Engineer: The target is the HTH-type transcriptional regulator SarZ: MNKDTLDYQLYLVQREIIKKYNREFLKSYSLSYQHYLVLMVLDEYNALPVLQLGEKLAFQSGTITPIVKKMEANGLVERRRMSSDERVVEVILTEKAKKLIESLKETPLNMYMSSNLTIEEYQLLMKLSKKLTDNMTY

The starting antibody Fv, with heavy (HC) and light (LC) chains each numbered sequentially, is: VH: QVQLVQSGAEVKKPGASVKVSCKAFGYTFDNYVIHWVRQAPGQGLEWVGWIIPKPGFRNYAQKFQGRVTMTRDTSISTAYMELSRLRSDDTAVYYCARQDTGEYYGEKIQYWGQGTMVTVSS VL: DIQMTQSPSSVSASVGDRVTIACRASQSVDDYLNWYQQRPGKAPQLLIYAASNLQSGVPSRFSGSGSGTDFTLTINSLQPEDFATYYCQQRATKTYTFGGGTKLEIK

Predicted complex (target, then binder):
């Protein structure tokens, strides 16, 4: 087993990013990184069906439902049945969550600024990561 | 063709604020870093900061932390620099400039706006 | 922050002369160094990027060399339009730094 591979390095990078978010940016708000990701997606769309939210985050359906239930219990989201199709459950941001999102809007910049990446390296990494992901999903 | 067009000259009193605009033409605004660089009369170039329009990341020279705010409006391809609590030594020509993205041969600041003279006097 | 020191601060030279301008960084910037020319009343123009690469449209009498901390801009056979101020600029970090400039004047 060779750990000097791109796959393993990306895994390590993801783990270290999550730990840093939890330790330095999210702890004071009592948020996990998964809750943060849900807030980030809903900030763009305001409301989404639960299954579509899970798809946007590349989660399996069994993963997203417990997360949403916990966030609803914490007053961050509401679940409602769509008026156009009562079989579909939507997830909607609360006013509490919208205020919290405003407090967290600079967090990705702070994460980048704490790294050793130059602007050139950041832009290249973004481009290459997208290239890698696009080839995997088709 | 790539072009950056800045707002007109400003005359301000000490303690006021100024907001300089930089409208981009001829390229996809979201994809390129915008730098702000100033030059006091008879002096050298001084980097003020940069903004990456998407996702809106900004960084400022330490000298300007707390006094400068860089923003953008992607719907009109325009970057802004606001400098507050102006002093007479803020009198300068302020340039916006676009950084080219180079995959192999390095980043460079190729395209400069025409400059905006900001004069701070009583 | 990385400090950039240019020398000399000014140079007096004649058309046809060869001129060299030095730039020193307080720590390594690898080859992430650019050179700009600025004529009076004009915005700066890029001459050299990544230490030694000539920007398109710049005359071949301009050349750049160096890496790490010590860099040189050379102008062979000065022309009347070369009398301007020259700046080095590092881009190796998230903060950018210009050198103090070198004013090239006609003798």
């Amino acid at each position: 087993m060779n750990k000097d591979t791109l796959d393993y390095q990306l895994y390590l990078v993801q783990r270290e990013i999550i730990k840093k978010y939890n330790r330095e940016f999210l702890k004071s708000y009592s948020l996990s990184y998964q809750h943060y990701l849900v807030l980030m997606v809903l900030d763009e769309y305001n409301a989404l069906p639960v299954l579509q939210l899970g798809e946007k985050l590349a989660f399996q359906s069994g993963t997203i439902t417990p997360i949403v239930k916990k966030m609803e219990a914490n007053g961050l989201v509401e679940r409602r049945r769509m008026s156009s199709d009562e079989r579909v459950v939507e997830v909607i941001l609360t006013e509490k969550a919208k205020k919290l999102i405003e407090s967290l809007k600079e967090t990705p910049l702070n994460m980048y600024m704490s790294s050793n990446l130059t602007i050139e390296e950041y832009q290249l990494l973004m481009k290459l990561s997208k290239k890698l992901t696009d080839n995997m999903t088709y | 063709q790539v072009q950056l067009v800045q707002s007109g000259a400003e005359v301000k009193k000490p303690g006021a604020s100024v907001k300089v605009s930089c409208k981009a033409f001829g390229y996809t605004f979201d994809n390129y870093v915008i730098h702000w660089v100033r030059q006091a009369p008879g002096q050298g170039l001084e980097w003020v900061g940069w903004i990456i329009p998407k996702p809106g990341f900004r960084n400022y020279a330490q000298k300007f932390q707390g006094r400068v705010t860089m923003t953008r409006d992607t719907s009109i391809s325009t970057a802004y620099m606001e400098l507050s609590r102006l002093r007479s030594d803020d009198t300068a020509v302020y340039y916006c400039a676009r950084q080219d993205t180079g995959e192999y041969y390095g980043e460079k600041i190729q395209y400069w706006g025409q400059g905006t003279m900001v004069t701070v006097s009583s | 922050d990385i400090q950039m020191t240019q020398s000399p601060s000014s140079v007096s030279a004649s058309v046809g002369d060869r001129v060299t301008i030095a730039c020193r960084a307080s720590q390594s910037v690898d080859d992430y160094l650019n050179w700009y020319q600025q004529r009076p009343g004009k915005a700066p123009q890029l001459l050299i990027y990544a230490a030694s690469n000539l920007q398109s449209g710049v005359p071949s009498r301009f050349s750049g060399s160096g890496s790490g901390t010590d860099f040189t801009l050379t102008i062979n056979s000065l022309q009347p339009e070369d009398f301007a101020t020259y700046y080095c600029q590092q881009r190796a970090t998230k903060t950018y730094t210009f050198g103090g400039g070198t004013k090239l004047e006609i003798k």

Analyst: All structures and binding outcomes here are computed predictions, not measurements.

Engineer: What does HC E107L do in CDR-H3?

Analyst: Predicted affinity is about unchanged, so the starting design remains the current lead. HC Glu107 rests against target Glu120, putting two negative charges together. Leucine keeps the contact without the charge, which suggests that the repulsion costs little.

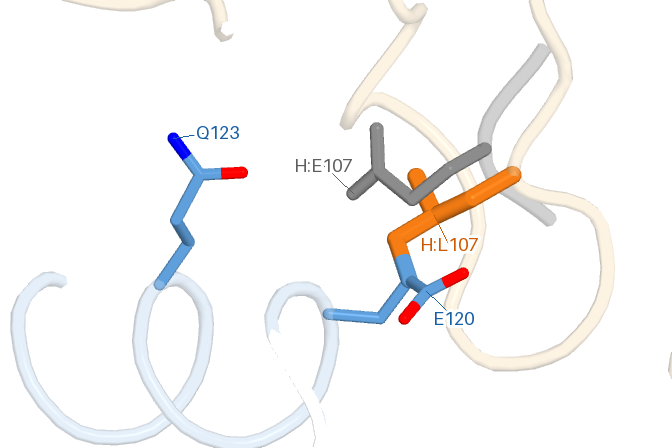
HC E107L is shown near target Glu120 and Gln123, with the old side chain gray, the new one orange and target residues blue. Each close-up shows one of several predicted models, with close polar atoms joined by dashes; only those that persist from model to model count as bonds in the text.

Engineer: And HC V33Y, in CDR-H1?

Analyst: Predicted affinity falls sharply, and valine stays. HC Val33 only grazes target Ile119 and Gln123. The variant has no reliable pose, so it is only an inference that tyrosine is too bulky here.

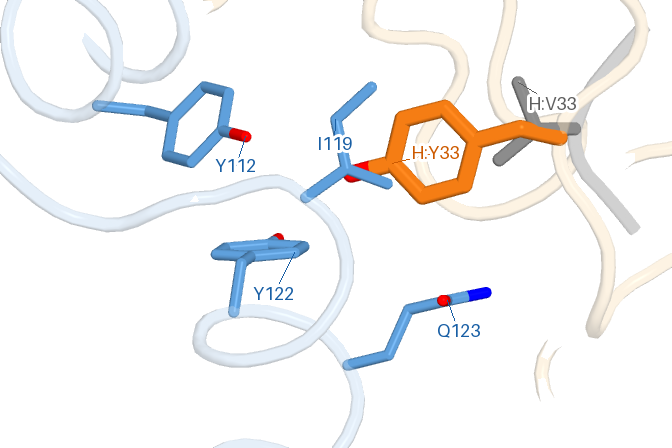
HC V33Y is shown with target Tyr112, Ile119, Tyr122 and Gln123.

Engineer: What about HC W50I, HC G102H and LC K94Y together?

Analyst: That variant comes out far behind in the prediction and is dropped. In the current lead, HC Trp50 in CDR-H2 lies against target Tyr112 and Ile119, while HC Gly102 in CDR-H3 skims target Glu120. LC Lys94 in CDR-L3 contacts target Tyr112 and Met113 and hydrogen-bonds to the target backbone at Ser115 and Leu117. No dependable pose emerges afterwards, and no single mutation can be blamed.

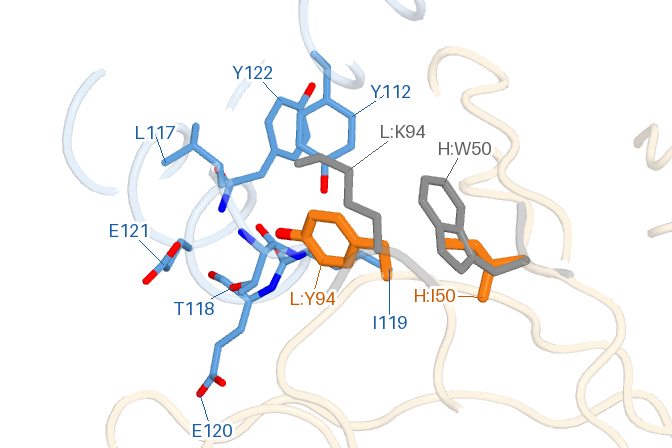
LC K94Y and HC W50I are overlaid on the earlier pose near target Tyr112, Leu117 and Ile119.

Engineer: How do HC I52G, P55G and F57R fare, all in CDR-H2?

Analyst: The modelled interaction gets much weaker, so none is kept. HC Phe57 normally nestles against target Pro108, Leu109, Tyr112 and Tyr122. HC Ile52 brushes target Ile119 and Tyr122, and HC Pro55 brushes the latter. The variant cannot be placed with confidence. Arginine may suit that hydrophobic patch poorly, and the glycines may loosen the loop.

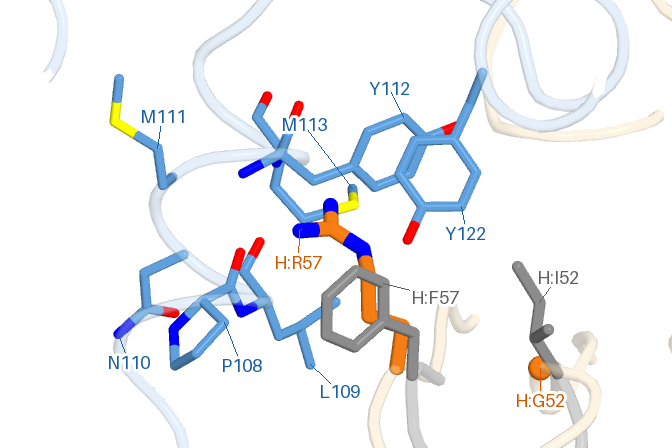
HC F57R and I52G are overlaid on the earlier pose near target Pro108, Leu109, Tyr112 and Tyr122.

Engineer: What happens with HC Y105G, in CDR-H3?

Analyst: Predicted affinity rises, making this the current lead. HC Tyr105 has no stable contact with the target, whereas the glycine's backbone hydrogen-bonds to target Glu120. Glycine's flexibility may let the loop turn its backbone toward that residue.

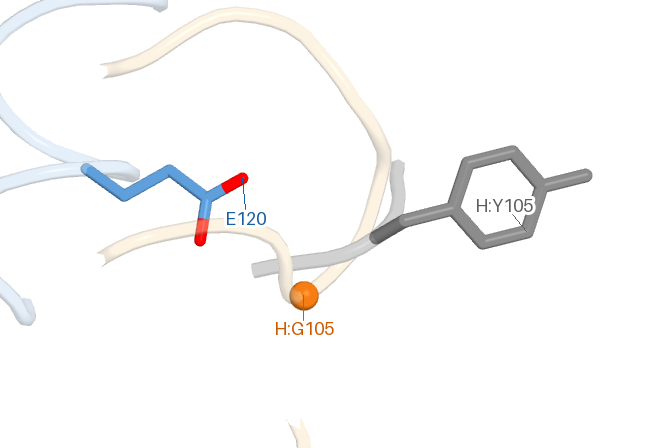
HC Y105G is shown near target Glu120, with the old binder overlaid on the new pose.

Engineer: And HC G56N, in CDR-H2?

Analyst: It is expected to help and is carried forward. Neither glycine nor asparagine holds a steady contact with the target, so the contacts do not explain the gain.

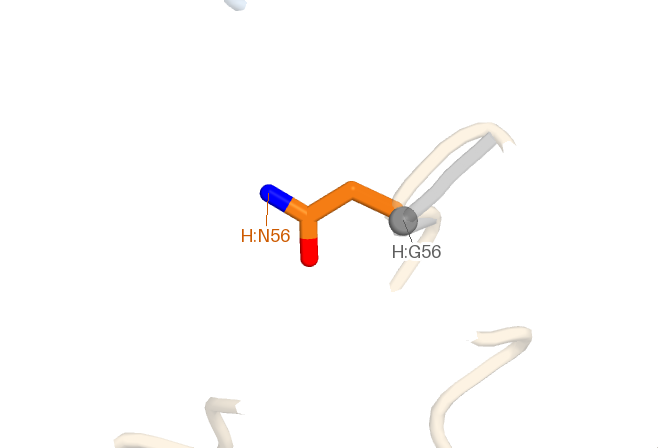
HC G56N is shown with no target residue close enough to draw.

Engineer: What does LC K94Q do?

Analyst: The predicted effect is roughly neutral, and lysine stays. Glutamine still lies against target Tyr112 and Met113 and also reaches Asn116. Its hydrogen bonds go to the target backbone at Tyr112, Met113 and Leu117, where lysine's go to Ser115 and Leu117. HC Gln99 also gains a hydrogen bond to target Gln123. A long, neutral donor apparently can stand in for the charged one.

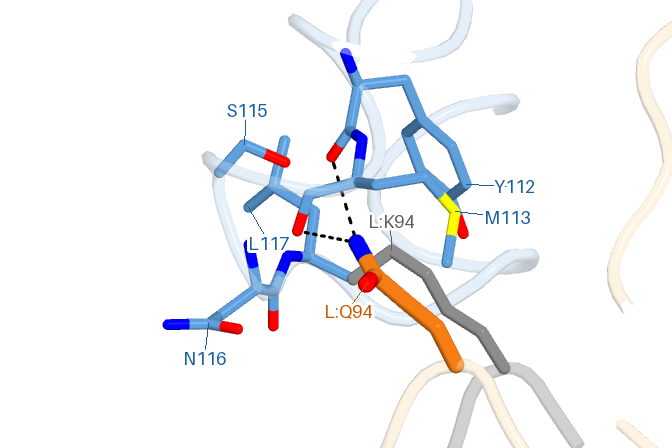
LC K94Q is shown with target Tyr112, Met113, Ser115, Asn116 and Leu117.

Engineer: How about HC R58F, in CDR-H2?

Analyst: It comes out about level in the prediction, so arginine remains. A salt bridge to target Glu106 gives way to packing against target Leu109, while HC Gly106 and Glu107 lose backbone hydrogen bonds to target Glu120. The hydrophobic gain may offset the polar losses.

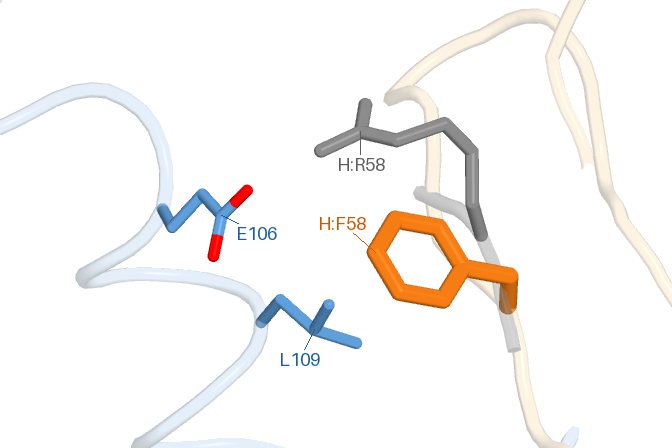
HC R58F is shown with target Glu106 and Leu109.

Engineer: What follows from LC R91H, in CDR-L3?

Analyst: The modelled interaction gets stronger, and histidine joins the current lead. Arginine's salt bridge to target Glu120 disappears, leaving only glancing contact with target Thr118 and Glu120, and LC Tyr96 comes off target Ile119. In exchange, target Gln123 gains a backbone hydrogen bond from HC Asn31 and packing from HC Ile52, and LC Lys94 settles against target Leu117. The shorter side chain may allow a better overall fit.

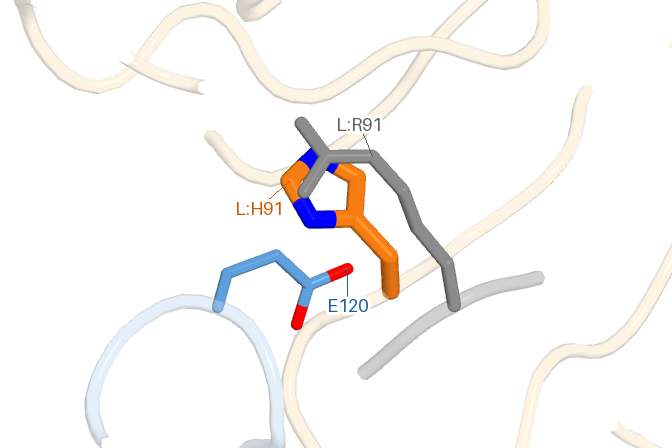
LC R91H is shown with target Glu120.

Engineer: And HC P55L with LC T93Y and LC Y96E?

Analyst: The predicted effect is strongly negative, so the current lead stands. Beforehand, HC Pro55 just reaches target Tyr122, while in CDR-L3, LC Thr93 grazes target Thr118 and LC Tyr96 hydrogen-bonds to target Glu120. The variant lacks a trustworthy pose. The new glutamate could repel target Glu120, but its effect is not isolated.

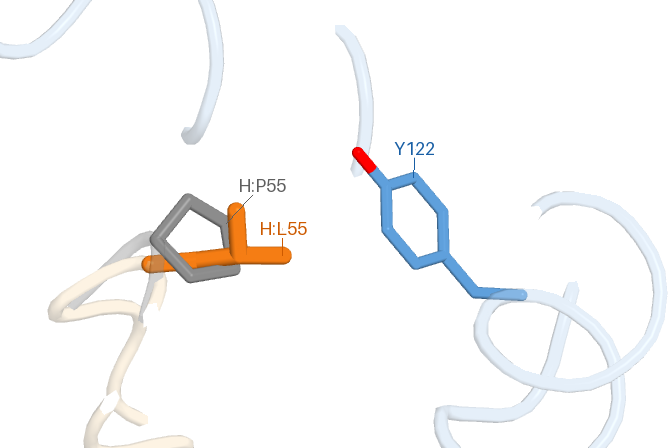
HC P55L is overlaid on the earlier pose beside target Tyr122.

Engineer: What about HC F57V alone?

Analyst: Predicted affinity falls steeply, and phenylalanine is retained. No reliable pose emerges, but valine is probably too small to span target Pro108, Leu109, Tyr112 and Tyr122 as the ring does. Here the loss does trace to this one position.

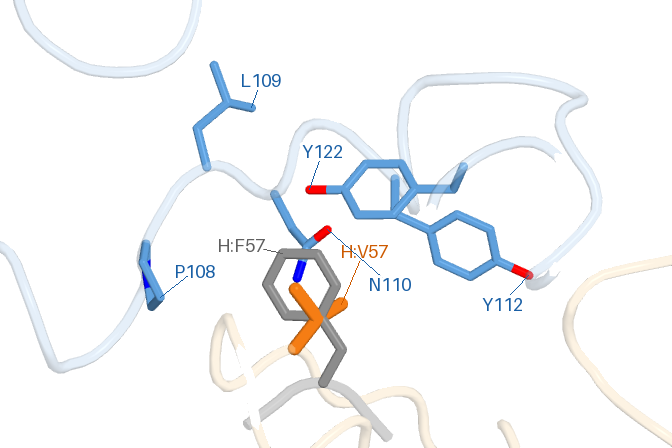
HC F57V is shown with target Pro108, Leu109, Tyr112 and Tyr122.

Engineer: How do HC V33S, F57Y and E107Y do together?

Analyst: They are expected to hurt badly and are discarded. HC Tyr57 keeps the ring's contacts and adds a hydrogen bond to the backbone of target Pro108. However, HC Ser33 only skims target Ile119 and Gln123, where valine packs against Ile119, and HC Tyr107 loses the contact with target Glu120. Elsewhere, the contacts gained with LC R91H vanish and others appear, including HC Ile52 against target Tyr122. The blame cannot be divided among the mutations.

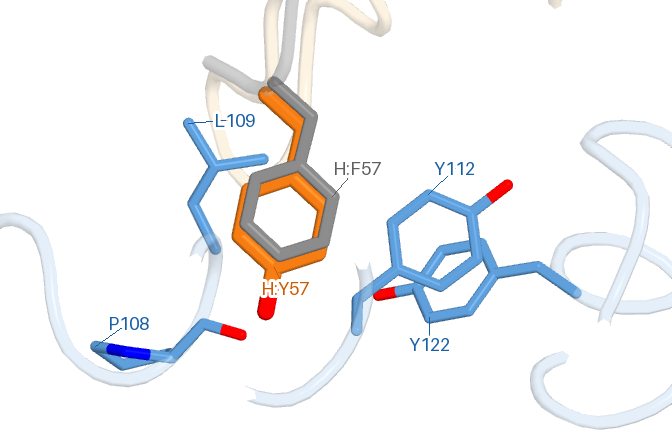
HC F57Y is shown with target Pro108, Leu109, Tyr112 and Tyr122.

Engineer: And LC Y32E, in CDR-L1?

Analyst: It comes out behind in the prediction and is not kept. Neither residue touches the target steadily, though LC Lys94 loses its packing against target Leu117. Added negative charge may be unwelcome near a surface carrying target Glu120 and Glu121.

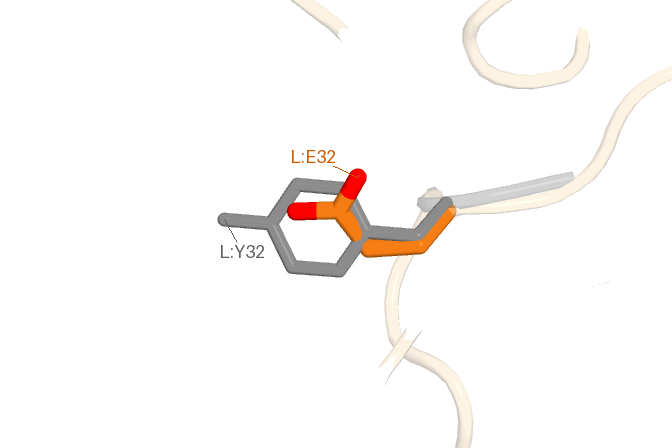
LC Y32E is shown with the old binder overlaid on the new pose and no target residue close enough to draw.

Engineer: What do HC I52L, HC T101P and LC Y32R do together?

Analyst: Their predicted effect is positive, and all three enter the current lead. HC Leu52 keeps isoleucine's contact with target Gln123 and adds target Ile119. The other two positions have no lasting target contact before or after. HC Tyr104 now hydrogen-bonds to target Glu121 and rests against it and target Leu124. Proline might shape CDR-H3, and arginine might complement the acidic surface, but no mutation earns the credit alone.

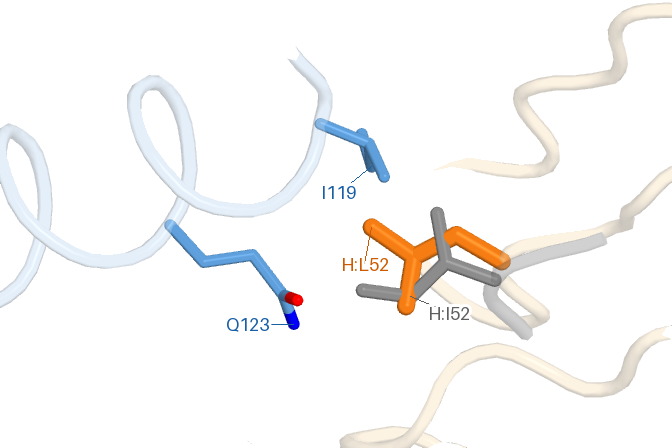
HC I52L is shown with target Ile119 and Gln123.

Engineer: How does LC K94M compare?

Analyst: The modelled interaction gets far weaker, so lysine stays. Methionine lies against target Met113, Leu117, Ile119 and Tyr122, but its side chain cannot donate lysine's hydrogen bonds. The pose shifts: HC Trp50 moves from target Tyr112 to Leu109, and HC Val33 and Leu52 leave target Ile119. New contacts from HC Gln99 and Glu107 apparently do not compensate.

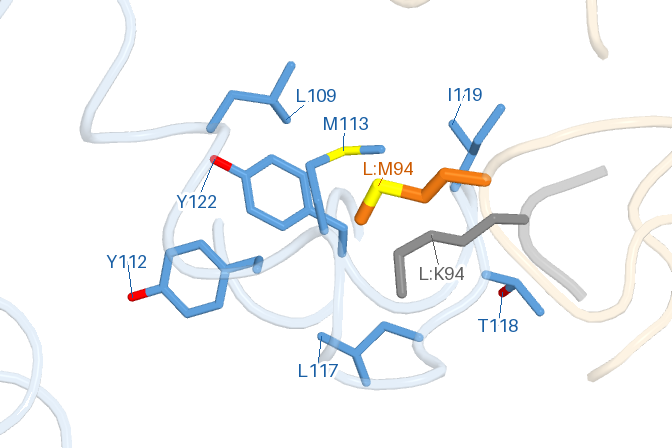
LC K94M is shown with target Tyr112, Met113, Leu117, Ile119 and Tyr122.

Engineer: And LC K94T?

Analyst: Predicted affinity falls a long way, and the current lead is unchanged. Threonine keeps contact with target Tyr112 and Met113 but loses the Leu117 packing and the backbone hydrogen bonds, probably because it is too short. LC Arg32 gains a salt bridge to target Glu121, yet HC Tyr104 loses its hydrogen bond there, and HC Leu52 comes off target Ile119 and Gln123.

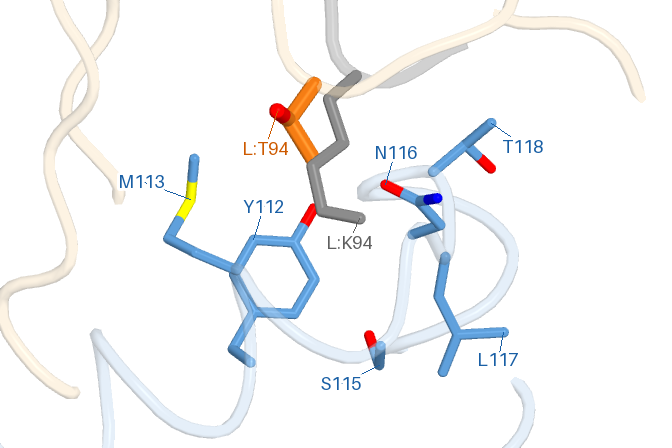
LC K94T is shown with target Tyr112, Met113, Ser115 and Leu117.

Engineer: Which design is best overall?

Analyst: The one carrying HC I52L, G56N, T101P and Y105G with LC Y32R and R91H. It comes out far ahead of the start in the prediction, with a confidently modelled interface. Its sequence is: VH: QVQLVQSGAEVKKPGASVKVSCKAFGYTFDNYVIHWVRQAPGQGLEWVGWILPKPNFRNYAQKFQGRVTMTRDTSISTAYMELSRLRSDDTAVYYCARQDPGEYGGEKIQYWGQGTMVTVSS VL: DIQMTQSPSSVSASVGDRVTIACRASQSVDDRLNWYQQRPGKAPQLLIYAASNLQSGVPSRFSGSGSGTDFTLTINSLQPEDFATYYCQQHATKTYTFGGGTKLEIK

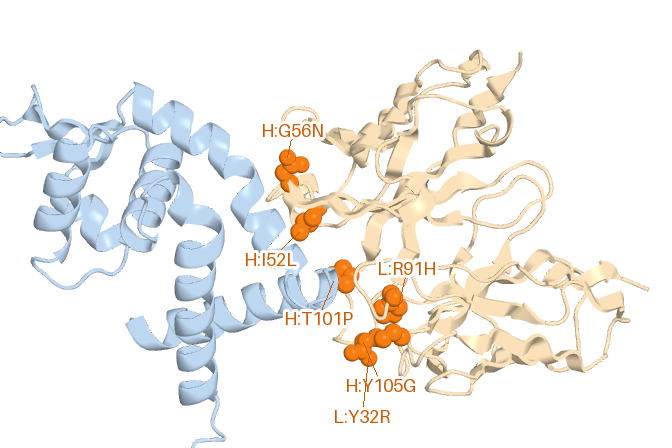
The whole final complex is shown with the target pale blue, the binder pale orange and the mutated side chains as orange spheres.

Engineer: So what does this target want from a binder?

Analyst: The predictions favor an aromatic ring at HC 57 over target Pro108, Leu109, Tyr112 and Tyr122, with hydrophobic HC Val33, Trp50 and Leu52 around target Ile119. At LC 94 they favor a long hydrogen-bond donor, lysine or glutamine, that reaches the target backbone around Leu117.

Near target Glu120 and Glu121, they favor glycine at HC 105 and histidine over arginine at LC 91, and the best design also brings HC Tyr104 onto this surface. Asparagine at HC 56 is preferred for reasons the contacts leave open, while HC 58 and HC 107 each tolerate a hydrophobic replacement.

They argue against tyrosine's bulk at HC 33, a small side chain at HC 57, a short or nonpolar one at LC 94, and glutamate at LC 32.